Fitting a nanobody to the heme response regulator HssR

How does a binder grip a surface where greasy and aromatic side chains lie among charges and exposed backbone? This largely helical site on HssR, a heme response regulator from Bacillota, asks a nanobody to bury the nonpolar groups without stranding the polar ones. All structures and outcomes here are model predictions, untested by experiment.

The target sequence is MILTYKEFSLLACLMENAGRAFTREQLLETVWGYDYEGGTRTVDVHVQTLRTKLGESGRFIETVRGVGYRFGE

The starting nanobody is DVQLVESGGGLVQAGGSLRLSCAASGFTIISHTNYWGRQAPGKGREWVSGILAGSNIMAYASSVKGRFTISRDNAKNTLYLQMNNLKPEDTALYYCVKPKYGSGFIDFGNFDLYYWGQGTQVTVSS

Computed backbone of the complex, before any changes:
């Protein structure tokens, strides 16, 4: 499976820090960079795309209500 | 102790192919995310490709997509980069890269977040 750079970077960030919840702002800054002028909705769209591409394994990308996202263990 | 030892670089004509190898020790290749990076003369370190831990999930820089293939051999604990249709712009020192614990994002400007090999030189003549 081949991902785009941003999809890969987002998934890598979550997986390398499994169990840690990231806010959308933290993910935006980490993956898209400090100067990115798009909104945090970009993070939501990429998570949705990742879940779709990963199929059943997409369940490991968890929404943490009121916080953001994490990779489940 | 983590060690990454690259090999397989050399001089090749444009359009040619090379296969780079990275022998890893101190960790198991399949259990960790690994990258290839490169540094062209006068430029910063550039991310080239990655393969995620425990998977066949891969990504490539747009400049190499369709020409380069990352892979690993778990029995040999070795990471590979097959480079086809090489261009003069691919001339660089190529590094095998492993993110340190907790450093999952790609920012090669912050090189202390990663373990780096010594590099293997690839020179592509026109």
């Amino acid at each position: 499976m081949i991902l785009t750079y941003k999809e890969f970077s987002l998934l890598a960030c979550l997986m390398e820090n499994a169990g840690r919840a990231f806010t959308r702002e933290q993910l935006l800054e980490t993956v898209w960079g400090y100067d990115y002028e798009g909104g945090t909705r970009t993070v939501d769209v990429h998570v949705q795309t990742l879940r779709t591409k990963l199929g059943e394994s997409g369940r490991f990308i968890e929404t943490v209500r009121g916080v953001g996202y994490r990779f489940g263990e | 102790d983590v060690q990454l030892v690259e090999s397989g670089g050399g001089l090749v004509q444009a359009g040619g192919s090379l296969r780079l190898s990275c022998a890893a020790s101190g960790f198991t290749i399949i259990s960790h995310t690994n990258y290839w990076g490169r540094q062209a003369p006068g430029k910063g370190r550039e991310w080239v490709s990655g393969i995620l831990a425990g998977s066949n999930i891969m990504a490539y820089a747009s400049s190499v997509k369709g020409r380069f293939t990352i892979s690993r051999d778990n029995a040999k604990n070795t990471l590979y980069l097959q480079m086809n249709n090489l261009k003069p712009e691919d001339t660089a020192l190529y590094y095998c890269v492993k993110p340190k614990y907790g450093s999952g994002f790609i920012d090669f400007g912050n090189f202390d977040l990663y373990y780096w090999g010594q590099g293997t030189q690839v020179t592509v003549s026109s």

Numbering is sequential along each chain and follows no antibody scheme. Every substitution is in the binder, whose binding loops are CDR1, CDR2 and CDR3. Each variant is compared with the working design, the best so far.

What happens on changing isoleucine 57 to leucine in CDR2, with glycine 102 to serine and glycine 104 to serine in CDR3? The variant ranks far worse and has no reliable placement on the target. Binder Ile57 had rested on target Met1, Leu3 and Leu11, while both glycines grazed the surface near target Glu16. Altered branching or lost flexibility could be responsible.

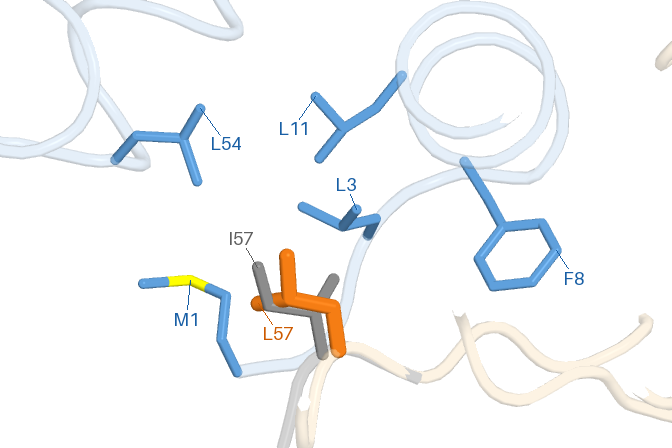
Isoleucine 57 to leucine near target Met1, Leu3 and Leu11, with the old side chain gray, the new one orange and target residues blue. Here and below, any dashes link polar atoms that lie close in one sampled model; a bond that most other predictions lack is treated as absent in the text.

How do proline 99 to glutamate and isoleucine 106 to glycine, both in CDR3, fare? Predicted affinity is about unchanged, so the starting design stays. Position 106 trades packing against target Tyr5 for backbone hydrogen bonds to Tyr5 and Lys6, and binder Phe105 gains packing. Binder Glu99, unlike the proline, brings a negative charge near target Glu16. Gains and costs may cancel.

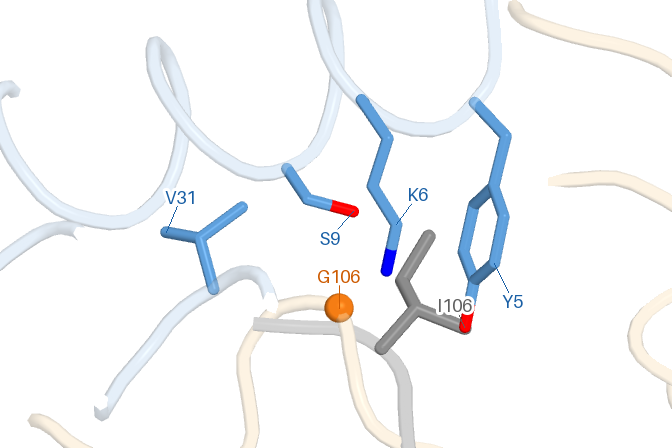
Isoleucine 106 to glycine near target Tyr5 and Lys6, with the old binder overlaid on the new pose.

What about threonine 33 to isoleucine in CDR1, leucine 52 to threonine in CDR2 and glycine 104 to asparagine? They are expected to hurt greatly, and the model settles on no clear pose. Isoleucine cannot reproduce the threonine's hydrogen bond to target Glu16, and threonine offers less nonpolar surface than leucine did to target Phe8, Leu11 and Ala12. Either could matter.

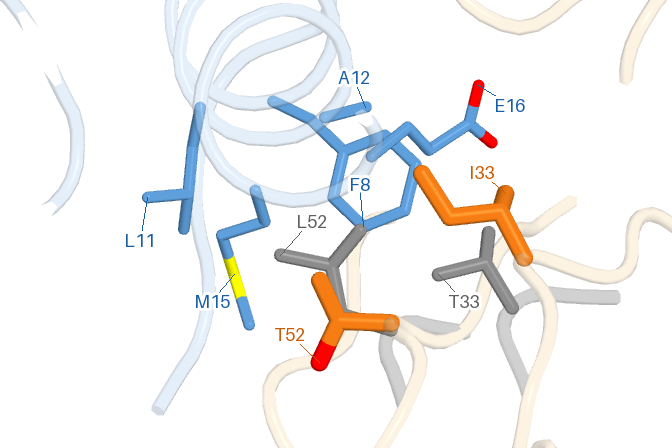
Leucine 52 to threonine and threonine 33 to isoleucine near target Phe8, Leu11 and Glu16.

What follows from leucine 52 to isoleucine, with tyrosine 101 to glutamate and isoleucine 106 to glycine in CDR3? Predicted affinity rises, and all three enter the working design. Binder Ile52 keeps the leucine's partners and adds target Met15. Binder Gly106 gives up side-chain packing and hydrogen bonds through its backbone to target Lys6 and Val31, perhaps because glycine lets the loop approach closely. Position 101 has no lasting contact either way. The pose shifts, drawing binder Asn56 and Ile57 off target Met1, and no single substitution can take the credit.

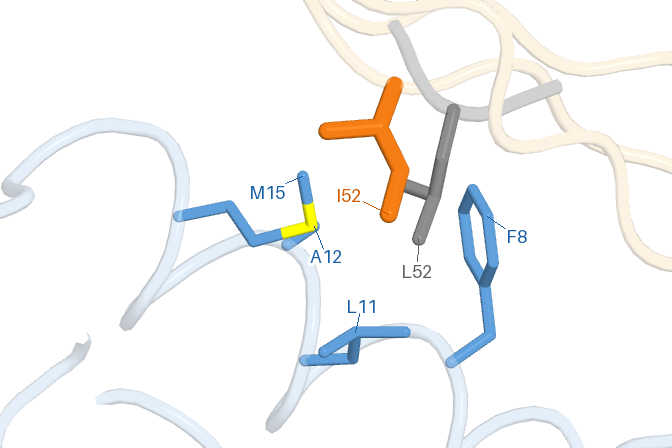
Leucine 52 to isoleucine beside target Phe8, Leu11, Ala12 and Met15.

What do isoleucine 52 to valine and, in CDR3, phenylalanine 105 to isoleucine and phenylalanine 108 to methionine do? The variant is far inferior by the score. Valine loses target Leu11, and position 105 leaves target Ala12 and Cys13 for Tyr5, although methionine preserves the packing of position 108 on target Tyr5. A salt bridge from binder Asp107 to target Lys6 also goes. These smaller side chains probably fill the interface less well.

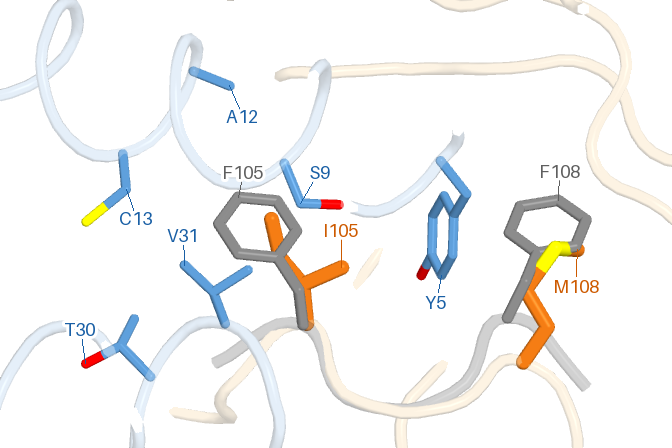
Phenylalanine 105 to isoleucine and phenylalanine 108 to methionine near target Tyr5, Ser9, Ala12 and Cys13.

How does proline 99 to glutamate fare alongside tyrosine 114 to phenylalanine, also in CDR3? The pair ranks better and is carried forward. Without its hydroxyl, position 114 loses a hydrogen bond to target Tyr5 and merely brushes it, while binder Glu99 again approaches target Glu16. Neither looks favorable, so the benefit may be indirect: binder Trp47, in the framework, gains target Leu3, and the backbone of binder Phe105 now bonds to target Tyr5.

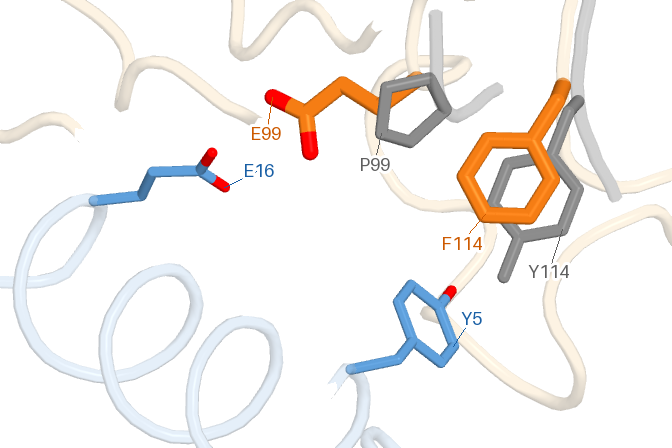
Tyrosine 114 to phenylalanine and proline 99 to glutamate with target Tyr5 and Glu16.

What is the effect of alanine 53 to arginine in CDR2, with glutamate 99 to proline and glycine 109 to asparagine in CDR3? Predicted affinity falls sharply. Arginine lies against target Glu16, as alanine did, without forming a salt bridge, and the other new residues make no stable contact. The like-charge pairing disappears, but so do the bonds from binder Gly106 to target Lys6 and Val31, suggesting a disturbed loop.

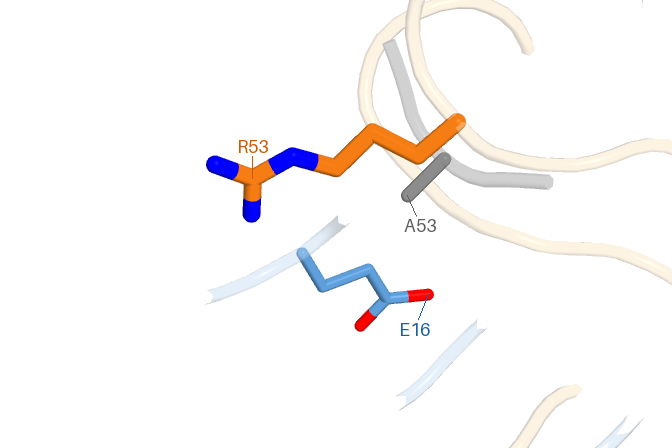
Alanine 53 to arginine beside target Glu16.

And isoleucine 52 to leucine with tyrosine restored by changing phenylalanine 114 to tyrosine? This variant ranks far worse. Leucine touches the same residues as isoleucine, and the tyrosine does not recover its hydrogen bond. CDR2 regains backbone bonds to target Met1 and Leu3, while binder Trp47 loses target Leu3, Thr4 and Phe8, apparently a poor exchange.

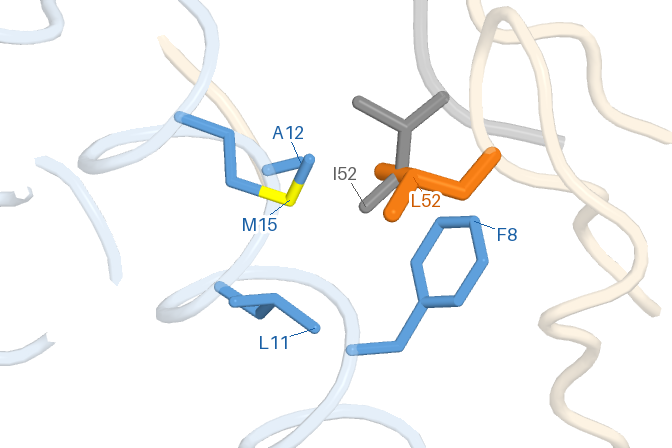
Isoleucine 52 to leucine among target Phe8, Leu11, Ala12 and Met15.

Where do serine 55 to glycine in CDR2, glutamate 99 to aspartate and glycine 106 to proline lead? They are expected to reduce affinity greatly. Positions 55 and 99 drift from target Met15 and Glu16. Proline, rigid and lacking an amide hydrogen, keeps a backbone bond to target Tyr5 but loses those to Lys6 and Val31. The pose moves, again costing binder Trp47 much of its packing.

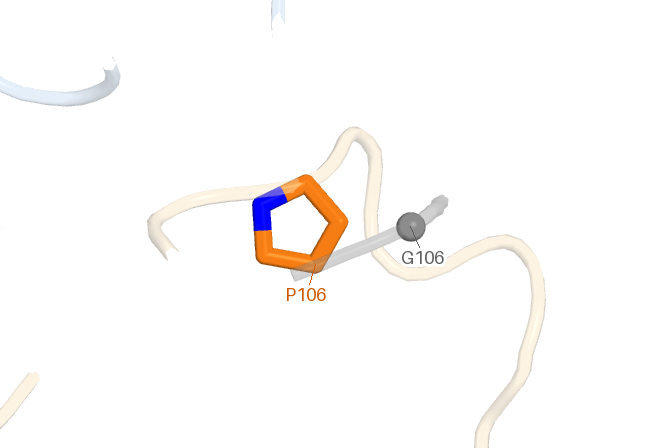
Glycine 106 to proline, with the old binder overlaid on the new pose and no target residue near enough to draw.

What comes of alanine 59 to leucine in CDR2 with phenylalanine 114 to isoleucine? The result ranks far worse, with no trustworthy pose. Binder Ala59 had nestled against target Leu3 and Phe8, where leucine may not fit. Binder Phe114 only skimmed target Tyr5, though its replacement could contribute.

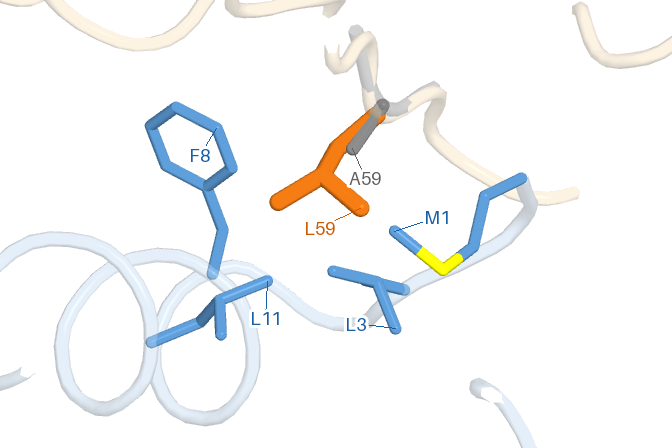
Alanine 59 to leucine near target Leu3 and Phe8, with the variant overlaid on the earlier pose.

How about phenylalanine 108 to aspartate with phenylalanine 114 to tyrosine? Predicted affinity falls steeply. Both positions lose touch with target Tyr5, and CDR3 loses backbone bonds to target Thr30 and Lys6. A small charged group is probably a poor stand-in for a ring that covered another ring.

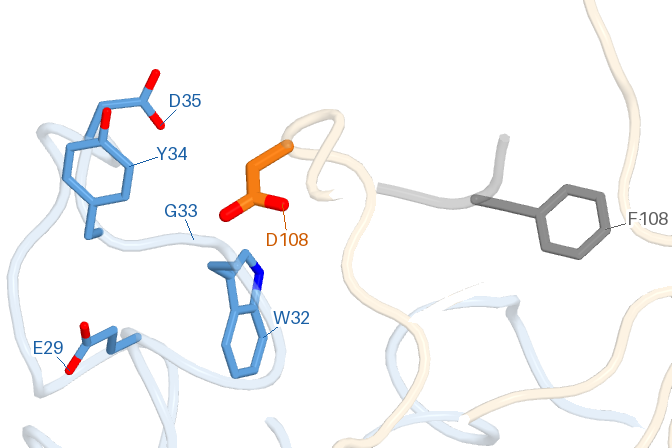
Phenylalanine 108 to aspartate near target Glu29, Trp32 and Tyr34, with the old binder overlaid on the new pose.

What if the substitutions are phenylalanine 105 to glycine and phenylalanine 108 to tyrosine? They are expected to hurt badly. The tyrosine still covers target Tyr5, but glycine abandons target Ser9, Ala12, Cys13 and Val31, along with backbone bonds to target Tyr5 and Thr30. The missing ring at 105 seems the likelier cause.

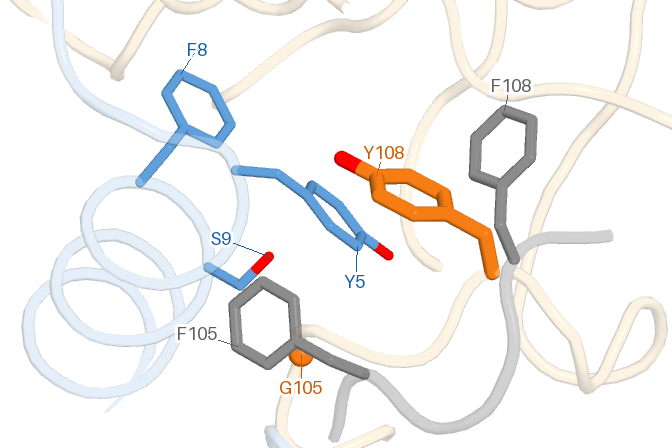
Phenylalanine 105 to glycine and phenylalanine 108 to tyrosine near target Tyr5, Phe8 and Ser9, with the old binder overlaid on the new pose.

How does the design respond to threonine 33 to glutamate and tyrosine 35 to tryptophan in CDR1, plus isoleucine 52 to phenylalanine? It is far inferior by the score. All three still meet target Phe8, but position 33 replaces its hydrogen bond to target Glu16 with a like charge. Added bulk may explain why binder Ala53 and Ile57 lose target Glu16 and Met15, respectively.

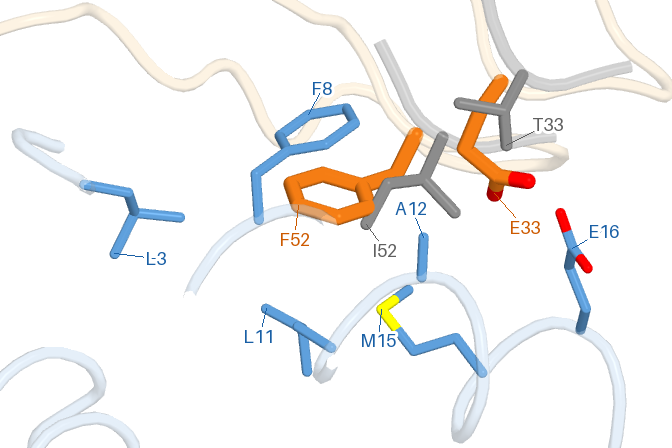
Isoleucine 52 to phenylalanine and threonine 33 to glutamate near target Phe8, Met15 and Glu16.

What do threonine 33 to arginine and, in CDR2, isoleucine 51 to tyrosine bring? Predicted affinity falls a long way. Arginine forms a salt bridge with target Glu16 but surrenders the threonine's packing on target Phe8, which position 51 only grazes before and after. The charge pair may not repay that loss, or the tyrosine may strain the binder itself.

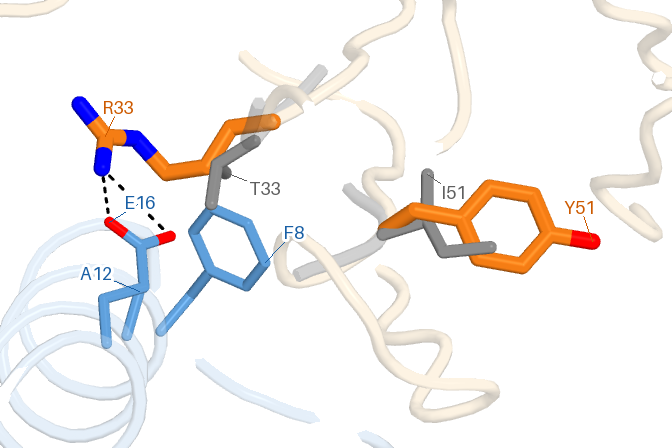
Threonine 33 to arginine and isoleucine 51 to tyrosine near target Phe8, Ala12 and Glu16.

What about alanine 53 to proline with glycine 104 to alanine? The variant ranks worse. Position 53 still rests on target Glu16 and position 104 still brushes target Thr30, but binder Gly106 loses its backbone bond to target Val31. Both substitutions restrict the backbone, which may impair the fit.

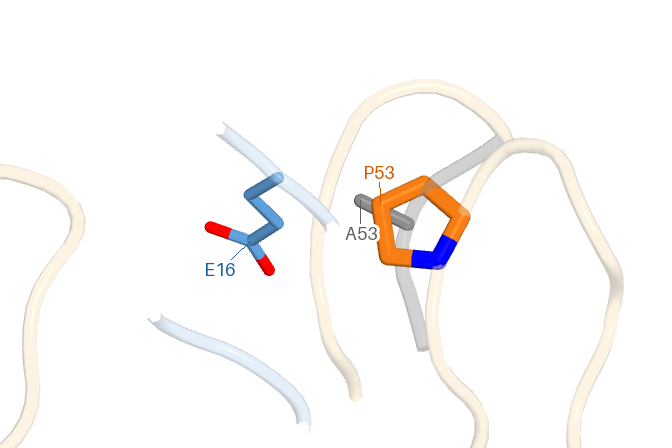
Alanine 53 to proline beside target Glu16.

How do isoleucine 52 to leucine, glutamate 99 to proline and phenylalanine 108 to histidine perform? They are expected to reduce affinity markedly. Leucine retains its neighbors, proline removes the charge near target Glu16, and histidine adds a hydrogen bond while staying against target Tyr5. These contacts do not explain the drop, but the pose shifts and binder Trp47 again loses target Leu3, Thr4 and Phe8.

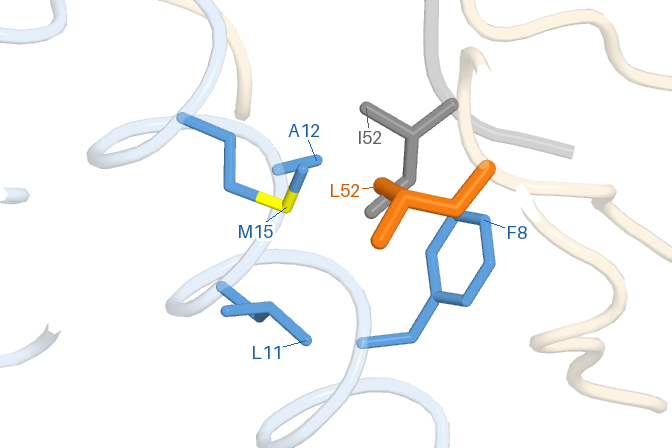
Isoleucine 52 to leucine with target Phe8, Leu11, Ala12 and Met15.

What happens with glycine 50 to methionine and isoleucine 51 to leucine, neighbors in CDR2? The variant ranks far worse and cannot be placed with confidence. Both original residues lightly touched target Phe8, and there may be no room for a long side chain at 50.

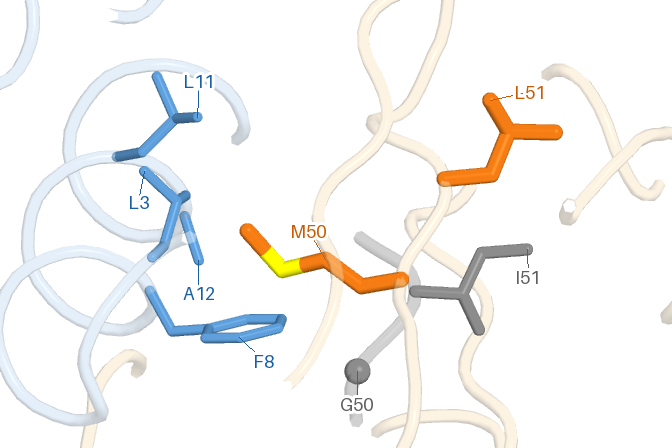
Glycine 50 to methionine and isoleucine 51 to leucine near target Leu3, Phe8 and Leu11.

And glycine 50 to serine, alanine 59 to phenylalanine and glycine 106 to glutamate? They are expected to hurt severely, leaving no dependable pose. The first two enlarge small residues facing target Phe8, and the third replaces the glycine bonded to target Tyr5, Lys6 and Val31. Crowding is plausible at any of them.

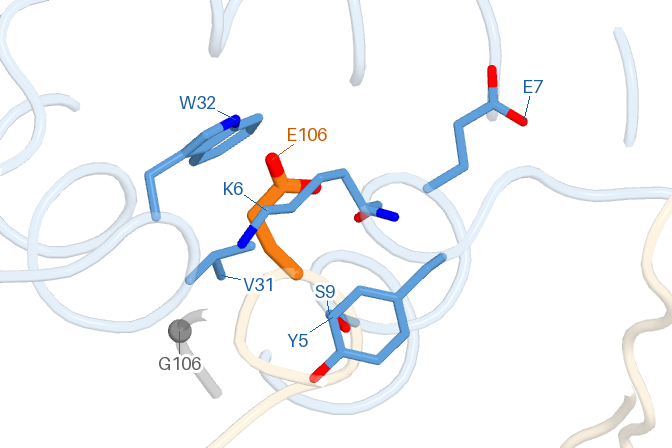
Glycine 106 to glutamate near target Tyr5, Lys6 and Val31, with the variant overlaid on the earlier pose.

What results from tyrosine 35 to arginine, glycine 106 to arginine and phenylalanine 114 to leucine? The variant is far inferior by the score. Position 35 stays on target Phe8, while 114 loses its faint touch on target Tyr5. Binder Arg106 reaches target Tyr34 and the backbone of Glu29, which apparently cannot make up for the glycine's lost hydrogen bonds.

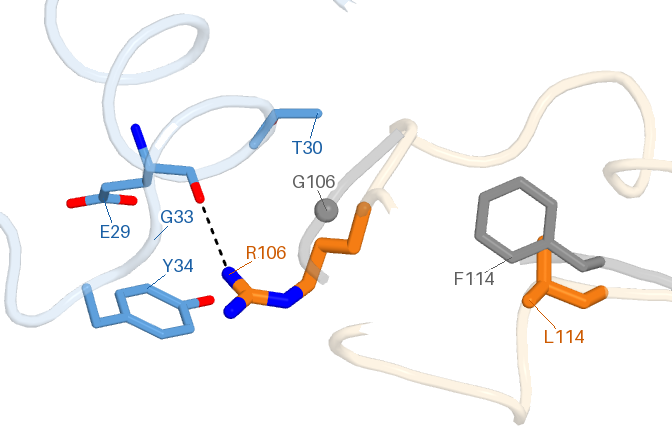
Glycine 106 to arginine and phenylalanine 114 to leucine with target Glu29 and Tyr34, the old binder overlaid on the new pose.

The best design overall carries leucine 52 to isoleucine, proline 99 to glutamate, tyrosine 101 to glutamate, isoleucine 106 to glycine and tyrosine 114 to phenylalanine. It ranks far better than the start, and its interface is predicted with confidence.

Its sequence is DVQLVESGGGLVQAGGSLRLSCAASGFTIISHTNYWGRQAPGKGREWVSGIIAGSNIMAYASSVKGRFTISRDNAKNTLYLQMNNLKPEDTALYYCVKEKEGSGFGDFGNFDLFYWGQGTQVTVSS

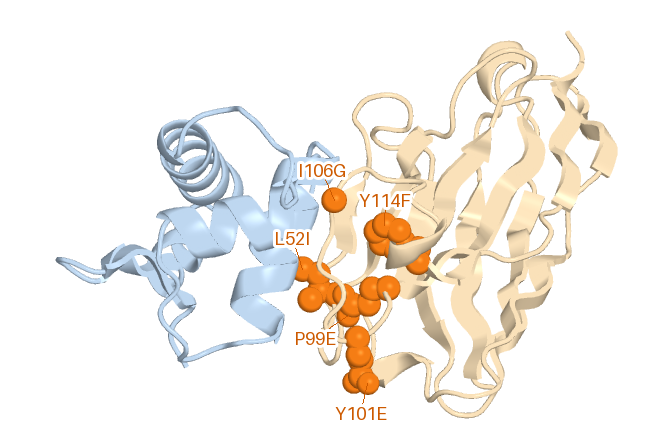
The whole final complex, with the target pale blue, the binder pale orange and side chains that differ from the start as orange spheres.

The predictions favor a snug cover for target Phe8 and its nonpolar neighbors, built from the binder's aromatic Tyr35 and Trp47, branched Ile52, and small Gly50 and Ala59. Binder Thr33 suits the edge, touching that ring while hydrogen bonding to target Glu16, and binder Tyr60 pairs its backbone with target Met1 and Leu3. In CDR3, they favor a ring at 105 across target Ser9, Ala12 and Cys13, glycine at 106 for close backbone bonding, and phenylalanine at 108 against target Tyr5. Binder Glu99 and Phe114 are favored as a pair, for reasons their own contacts leave unclear.

Because the substitutions come in groups, each preference is an inference. With that caution, the predictions argue against enlarging the small positions, stripping the CDR3 rings, or accepting a new salt bridge or hydrogen bond at the expense of packing around target Phe8.